Replacing residues in a nanobody against glutaredoxin

The target is glutaredoxin from Pseudomonadota: MSLPDPSASHVIVFSSPFCGYCAAAKRLLMNKNADFIEINILSSPERRQEMIDLSGRRSVPQIFVGGQHIGGYTELSALDASGELDALLADGR

The starting nanobody binder, numbered sequentially along its chain: QVQLQESGGGSVQPGGSLTLSCAASGYTSSISYMGWFRQAPGKENEGVAAIFLRSGSTTYADSVKGRFTISRDNAKDTVYLRMNSLKPEDTAIYYCASFIENRSRGRYSLYWGQGTQVTVSS

Folding the sequences together gives this model.
Amino acid sequence: MSLPDPSASHVIVFSSPFCGYCAAAKRLLMNKNADFIEINILSSPERRQEMIDLSGRRSVPQIFVGGQHIGGYTELSALDASGELDALLADGR
Amino acid sequence: QVQLQESGGGSVQPGGSLTLSCAASGYTSSISYMGWFRQAPGKENEGVAAIFLRSGSTTYADSVKGRFTISRDNAKDTVYLRMNSLKPEDTAIYYCASFIENRSRGRYSLYWGQGTQVTVSS
């Protein structure tokens, strides 16, 4: 079984419960009316491994926009502040 | 690297009690907080309780407030989950996880154990 392809035009957020940076990232995306797929990496070893394979990291959040690996909350927030995130989200629509 | 070892799972009748333990080893000085998570078959993993190691602040899922208590042994890198008034709905594999903050990237590195089974049935 496979999870949604991060190279699609979707926004993907790898997350876990009790993660403040994950909550902040999701709130930022919701405020921009961006649809996103949340993948809870604690649901199974397979979900955690998918994050590691796609991002090269074992940390959350890991955010993808239109297949581009953004990184964590700091990178997402910086793209938002510069206006670049709006452009990335528009390209994926 | 951080290694986590859960213990204390088992079978109990409704209304019973169990205490779970999670011992951390490795680079434990960098752990920001530790938490308990559970997964019942066919359900999403959910957070149960977490404790911030420096401040001692705790948080709980609404479903366990007043019944479960998370605590830590300050002399050891061990956290506990005392579970009282257990219900069949609490049946799950319970996982301990540690969260290591990367402030510059706004992320947490996660390490988790193999889990311990808790079964609540008559």
């Amino acid at each position: 079984m496979s999870l949604p392809d991060p190279s699609a035009s979707h926004v993907i957020v790898f997350s876990s419960p009790f993660c403040g940076y994950c909550a902040a990232a999701k709130r930022l995306l919701m405020n921009k009316n961006a649809d996103f797929i949340e993948i809870n990496i604690l649901s199974s070893p397979e979900r955690r491994q998918e994050m590691i394979d796609l991002s090269g990291r074992r940390s959350v959040p890991q955010i993808f926009v239109g297949g581009q690996h953004i990184g964590g909350y700091t990178e997402l927030s910086a793209l938002d502040a510069s206006g670049e995130l709006d452009a990335l989200l528009a390209d994926g629509r | 690297q951080v290694q986590l070892q859960e213990s204390g799972g088992g079978s109990v009748q409704p209304g019973g009690s169990l205490t779970l333990s999670c011992a951390a080893s490795g680079y434990t000085s960098s752990i920001s907080y530790m938490g308990w998570f559970r997964q019942a078959p066919g359900k999403e993993n959910e957070g149960v309780a977490a404790i911030f190691l420096r401040s001692g602040s705790t948080t709980y899922a609404d479903s366990v407030k007043g019944r479960f208590t998370i605590s830590r042994d300050n002399a050891k890198d061990t956290v506990y989950l005392r579970m009282n008034s257990l219900k069949p709905e609490d049946t799950a594999i319970y996982y301990c996880a540690s969260f290591i903050e990367n402030r510059s990237r706004g992320r947490y590195s996660l390490y988790w154990g193999q889990g311990t089974q808790v079964t609540v049935s008559s």

Every structure and binding effect described here is predicted by computation, not measured.

Problem. Binder Glu101 hydrogen-bonds to target Tyr21, Ser104 and Arg105 bond through their backbones to target Thr74, and Arg105 salt-bridges target Glu75. True or false: Glu101Trp + Ser104Thr + Arg105Val would boost predicted affinity.

Solution. False; predicted affinity drops sharply. No reliable bound structure emerges, so contacts cannot explain the loss. The starting design remains the current lead.

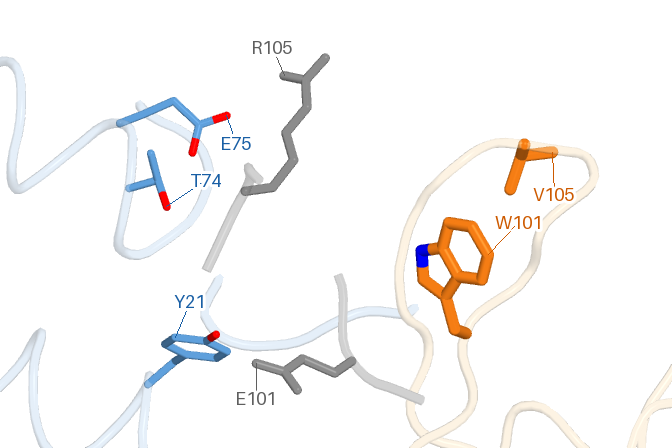
Arg105Val and Glu101Trp overlaid on the starting pose near target Tyr21, Thr74 and Glu75, with old side chains gray, new ones orange and target residues blue. These views use one predicted model apiece and draw its polar contacts as dashes; the text follows the consensus of the predictions, so the two can differ.

Problem. Binder Phe99 grazes target Ser16 and Pro17, Ser104 bonds to target Thr74, and the Gly106 backbone hydrogen-bonds to target Tyr73 and Thr74. Is Phe99Leu + Ser104Phe + Gly106Met likely to hurt the interaction?

Solution. Yes, it likely hurts badly. The variant finds no convincing placement. Added bulk may crowd the CDR3 loop, but no single replacement can be blamed.

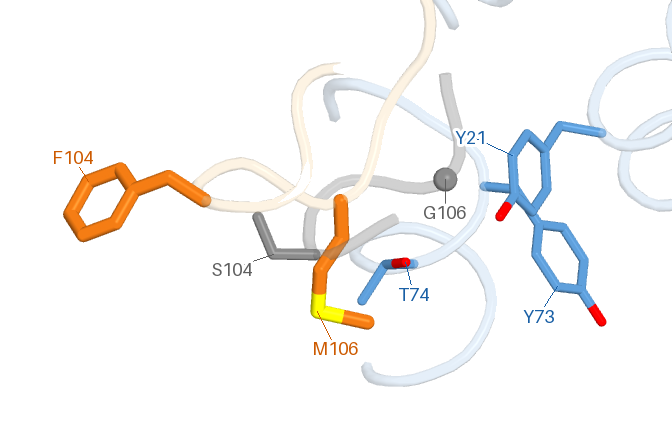
Gly106Met and Ser104Phe overlaid on the starting pose near target Tyr21, Tyr73 and Thr74.

Problem. Binder Arg107 hydrogen-bonds to target Ser59, rests against Ser59, Val60 and Gly72, and lies near the target's positive Arg57. Is Arg107Thr a predicted improvement or regression?

Solution. A large predicted improvement, and it becomes the current lead. Threonine keeps the bond to target Ser59 and fits against Val60 and Pro61. A compact, neutral side chain probably fits better and avoids repulsion, although binder Arg105 now approaches target Arg57.

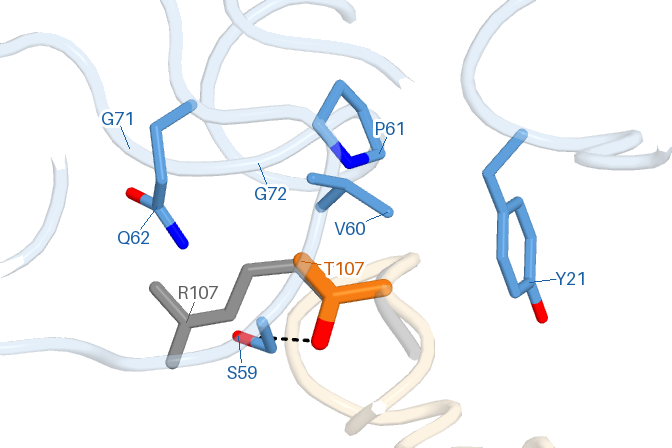
Arg107Thr with target Ser59, Val60, Pro61 and Gly72.

Problem. Binder Phe52 has no lasting target contact, Asn102 brushes target Tyr21, and Arg105 salt-bridges target Glu75 while lying against Arg57. True or false: Phe52Arg + Asn102Asp + Arg105Leu would raise predicted affinity.

Solution. True, predicted affinity rises, and all three replacements are carried forward. Leu105 gives up the salt bridge but still touches target Arg57 and keeps its backbone bonds to Tyr73 and Thr74. Binder positions 52 and 102 still make little or no contact. Relief of repulsion is a plausible cause, though untested alone.

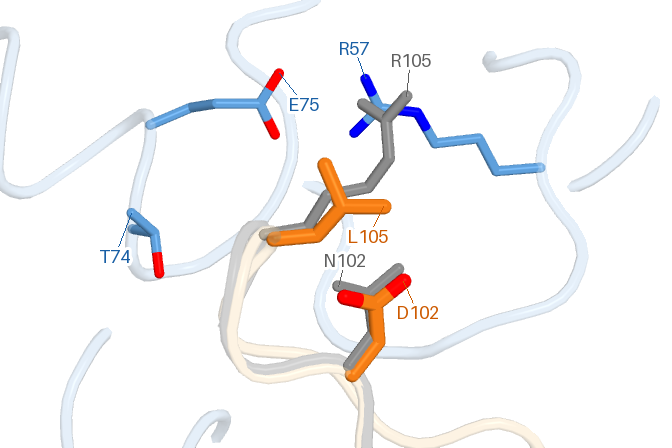
Arg105Leu and Asn102Asp with target Arg57, Thr74 and Glu75.

Problem. Binder Tyr33 lies against target Phe18 and bonds to its backbone, Gly106 bonds to target Tyr73 and Thr74, and Thr107 bonds to target Ser59. Would you expect Tyr33Phe + Gly106His + Thr107Ala to weaken the interaction?

Solution. Yes, it is predicted to weaken. Phe33 and Ala107 lack the hydroxyls that made those bonds. His106 reaches target Tyr21 but loses the backbone bond to Tyr73. Any of these losses could contribute.

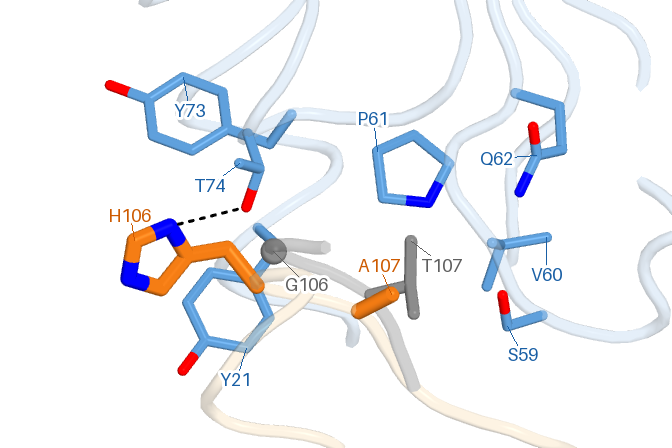
Gly106His and Thr107Ala with target Tyr21, Ser59, Tyr73 and Thr74.

Problem. Binder Gly106 meets target Tyr73 and Thr74 through its backbone. In predicted binding, is Gly106Asn an improvement or a regression over the current lead?

Solution. A large predicted regression. Asparagine hydrogen-bonds to target Tyr21 and Thr74, yet the backbone bond to Tyr73 disappears. Glycine, having no side chain, probably permits a close backbone approach that extra contacts cannot replace.

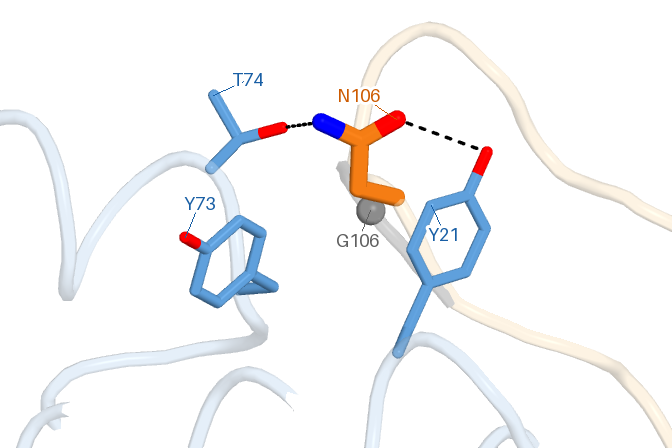
Gly106Asn with target Tyr21, Tyr73 and Thr74.

Problem. Binder Tyr33 presses against target Phe18 and hydrogen-bonds to its backbone. True or false: Tyr33Lys would boost predicted affinity.

Solution. False; predicted affinity stays about level, and Tyr33 is retained. Lysine preserves the hydrogen bond without the packing. Binder Phe99 moves against target Phe18 as binder Phe37 leaves it, so the ring at 33 appears dispensable.

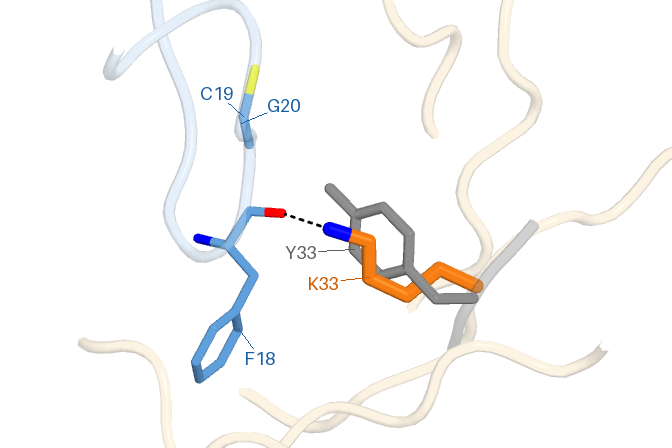
Tyr33Lys with target Phe18, Cys19 and Gly20.

Problem. Binder Ala50 touches target Phe18, Phe99 skims target Ser16 and Pro17, and Gly106 bonds to target Tyr73 and Thr74. Is Ala50Phe + Phe99Tyr + Gly106Trp likely to harm binding?

Solution. Yes, the predicted harm is severe. Phe50 still touches target Phe18 and Tyr99 bonds to target Ser16 and Pro17, but Trp106 loses the backbone bond to target Tyr73. This echoes Gly106Asn, although the other replacements may share the blame.

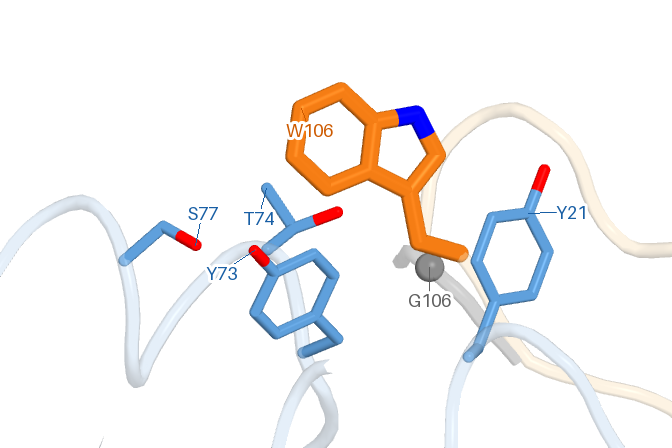
Gly106Trp with target Tyr21, Tyr73, Thr74 and Ser77.

Problem. Binder Glu101 bonds to target Tyr21, Gly106 to target Tyr73 and Thr74, and Thr107 to target Ser59. Does Glu101Leu + Gly106Met + Thr107Tyr improve on the current lead or fall behind it?

Solution. It falls far behind in predicted binding, with no dependable bound arrangement. Losing Gly106 is a reasonable suspect, but there are no contacts to confirm it.

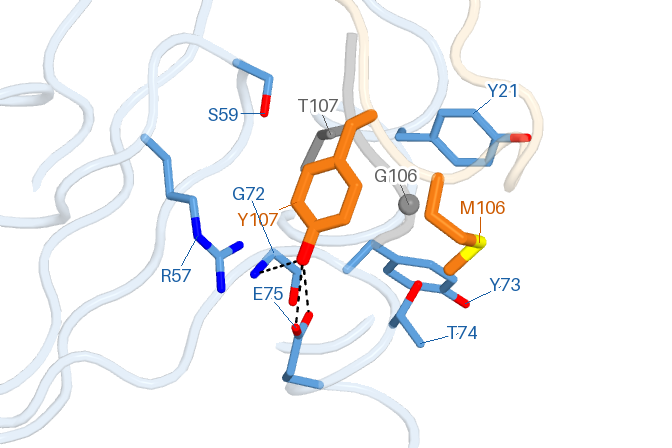
Thr107Tyr and Gly106Met with target Tyr21, Ser59, Tyr73 and Thr74.

Problem. Binder Tyr108 rests on target Tyr21 and pairs its backbone with target Val60. True or false: Tyr108Trp would increase predicted affinity.

Solution. False; predicted affinity goes down. Tryptophan keeps these contacts and adds target Cys19, while binder Asn45 loses its bond to target Asn40. The larger ring may shift the binder, though the contacts give no clear explanation.

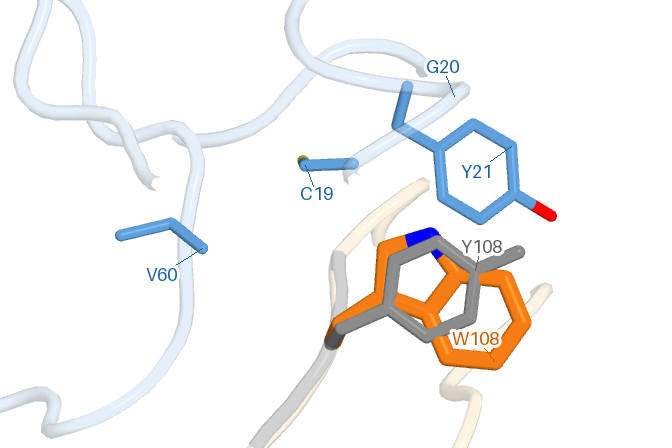
Tyr108Trp with target Cys19, Gly20, Tyr21 and Val60.

Problem. Binder Ala50 touches target Phe18, Asp102 grazes target Tyr21, and Leu105 lies against target Arg57 while pairing backbones with Tyr73 and Thr74. Is Ala50Arg + Asp102Gly + Leu105Trp likely to hurt the interaction?

Solution. Yes, it likely hurts a great deal. Arg50 gains a bond to the target's Phe18 backbone, but Gly102 makes no stable contact and Trp105 leaves target Arg57 and Tyr73. Framework bonds to target Asn40 and Ser43 also vanish, suggesting that the larger side chains displace the binder.

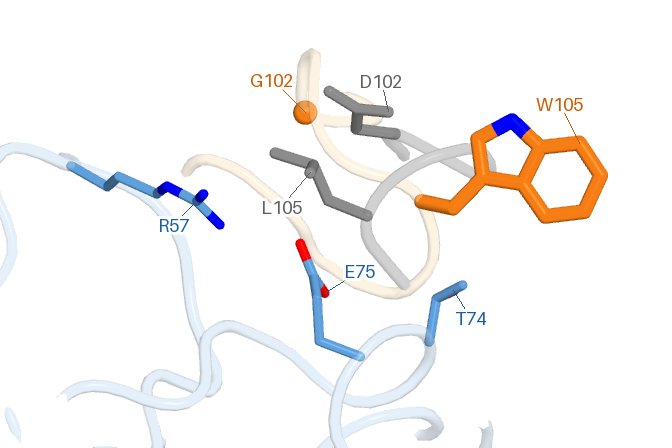
Leu105Trp and Asp102Gly with target Arg57, Thr74 and Glu75.

Problem. Binder Thr59 touches target Phe18, Thr107 nestles against target Ser59, Val60 and Pro61, and Tyr108 rests on target Tyr21. Is Thr59Tyr + Thr107His + Tyr108Leu a predicted improvement or regression?

Solution. A large predicted regression. Tyr59 still touches target Phe18. His107 bonds to target Ser59 but no longer packs against Val60 or Pro61, and Leu108 trades target Tyr21 for Cys19. Poorer packing at these neighboring positions may be responsible.

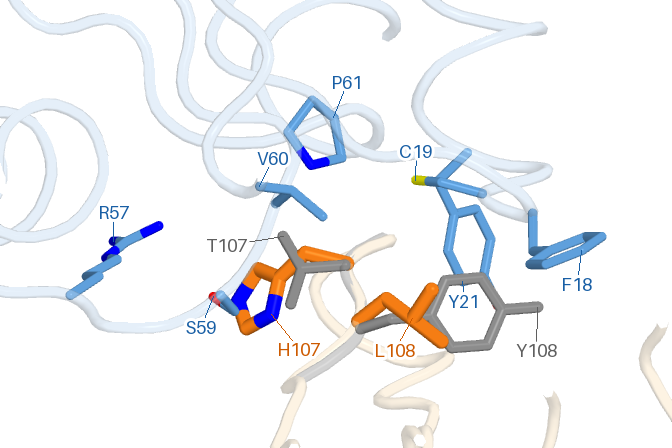
Thr107His and Tyr108Leu with target Cys19, Tyr21, Ser59, Val60 and Pro61.

Problem. Binder Leu110 sits against target Leu42. True or false: Leu110Gln would boost predicted affinity.

Solution. False; predicted affinity falls. Glutamine bonds to target Ser16 but abandons Leu42, and framework contacts with target Leu42, Ser43 and Arg48 are lost. A polar amide probably suits this greasy patch less well than leucine.

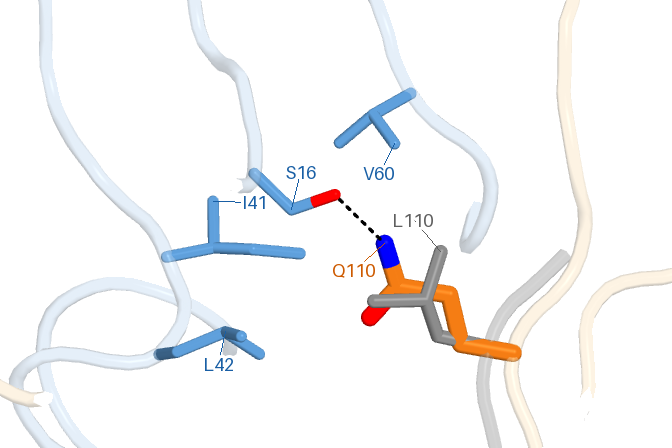
Leu110Gln with target Ser16, Ile41, Leu42 and Val60.

Problem. Binder Tyr33 packs against and bonds to target Phe18, Ser104 brushes target Thr74, and Ser109 lightly touches target Arg58 and Ser59. Would you expect Tyr33Lys + Ser104Arg + Ser109Glu to hurt binding?

Solution. No, it should help, by prediction, and this variant becomes the current lead. Glu109 salt-bridges target Arg58, the Arg104 backbone bonds to target Thr74, and Lys33 keeps the bond to target Phe18. Binder Glu44 also salt-bridges target Arg47. Since Tyr33Lys alone was neutral, better charge pairing is a plausible explanation, though Glu109 is never tested separately.

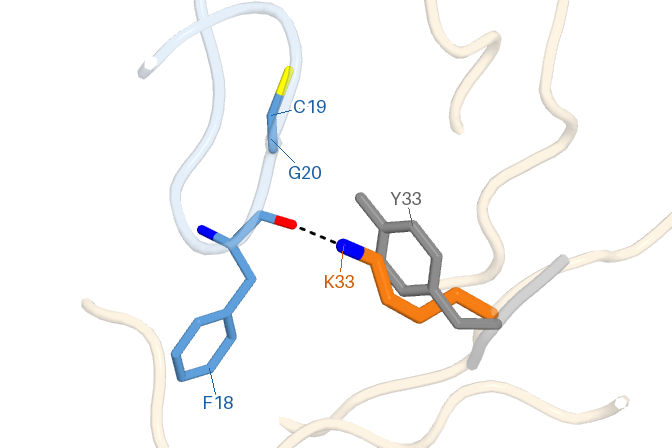
Tyr33Lys with target Phe18, Cys19 and Gly20.

Problem. Binder Phe99 now lies against target Phe18 and Cys19, Gly106 bonds to target Tyr73 and Thr74, and Tyr108 rests on target Tyr21. Is Phe99Ile + Gly106Pro + Tyr108Asn a predicted step forward or back?

Solution. A long step back in predicted binding, with no trustworthy complex to inspect. Proline restricts the backbone and lacks an amide hydrogen, which may matter at 106, but two aromatic rings are removed as well.

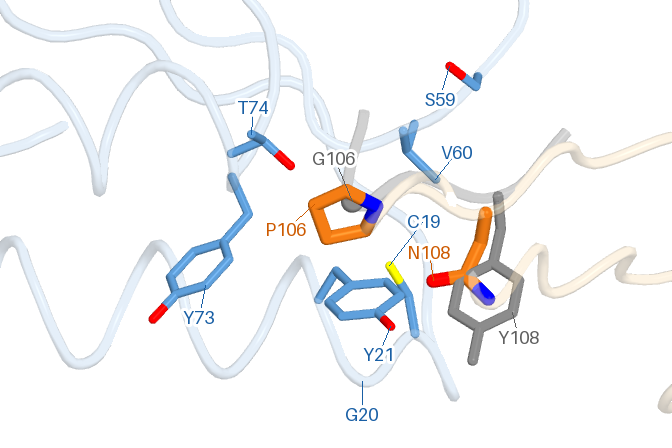
Tyr108Asn and Gly106Pro with target Tyr21, Val60, Tyr73 and Thr74.

Problem. Binder Gly106 bonds to target Tyr73 and Thr74, Thr107 fits against target Ser59, Val60 and Pro61, and Glu109 salt-bridges target Arg58. True or false: Gly106Asp + Thr107Ser + Glu109Gln would raise predicted affinity.

Solution. False; predicted affinity declines. Asp106 loses the backbone bond to target Tyr73. Ser107 bonds to target Ser59 but, lacking threonine's methyl, loses the packing. Neutral Gln109 cannot form the salt bridge. Each could account for some of the decline.

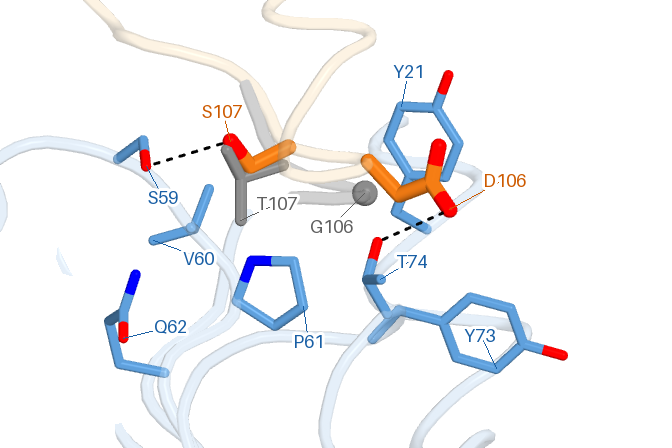
Thr107Ser and Gly106Asp with target Ser59, Val60, Pro61, Tyr73 and Thr74.

Problem. Binder Ala97 grazes target Leu42, Glu101 hydrogen-bonds to target Tyr21, and Arg103 skims target Tyr21 and Thr74. Is Ala97Ile + Glu101Ile + Arg103Tyr likely to hurt the interaction?

Solution. Yes, it likely does. Ile97 packs against target Leu42 and Tyr103 stays peripheral, while Ile101 touches target Tyr21 without bonding to it. Binder Phe37 also leaves target Pro17 and Phe18. These losses may outweigh the added packing.

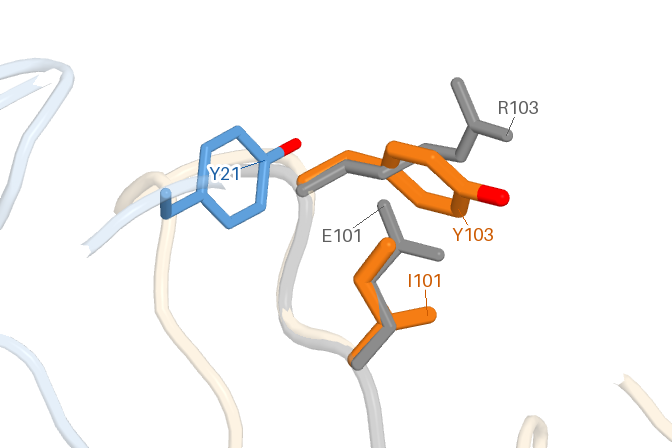
Glu101Ile and Arg103Tyr with target Tyr21.

The best design carries Tyr33Lys + Phe52Arg + Asn102Asp + Ser104Arg + Arg105Leu + Arg107Thr + Ser109Glu. It is predicted to bind far better than the starting nanobody, with a confidently modelled interface.

Its sequence is: QVQLQESGGGSVQPGGSLTLSCAASGYTSSISKMGWFRQAPGKENEGVAAIRLRSGSTTYADSVKGRFTISRDNAKDTVYLRMNSLKPEDTAIYYCASFIEDRRLGTYELYWGQGTQVTVSS

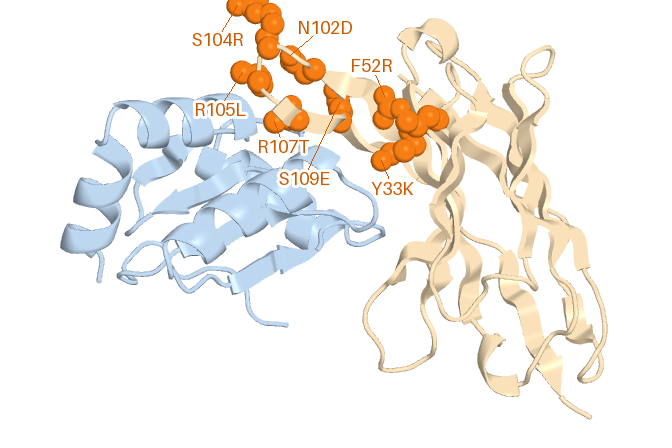
The final complex, with the target pale blue, the binder pale orange and side chains that differ from the start as orange spheres.

The predictions favor a CDR3 whose backbone lies against target Val60, Tyr73 and Thr74. On the binder, the clearest preferences are glycine at 106 and compact threonine at 107, followed by tyrosine over tryptophan at 108 and hydrophobic leucine at 110. Combined replacements tentatively support neutral leucine at 105 beside target Arg57, glutamate at 109 opposite target Arg58, and glutamate at 101 bonding to target Tyr21.

Binder Phe37, Ala50, Thr59 and Phe99 surround target Phe18, while position 33 accepts either tyrosine or lysine as a hydrogen-bond donor. Framework Asn45 and Trp112 hold the patch around target Leu42. The predictions argue against any side chain at 106, oversized residues at 107 or 108, positive charge beside target Arg57, and added contacts that cost backbone hydrogen bonds.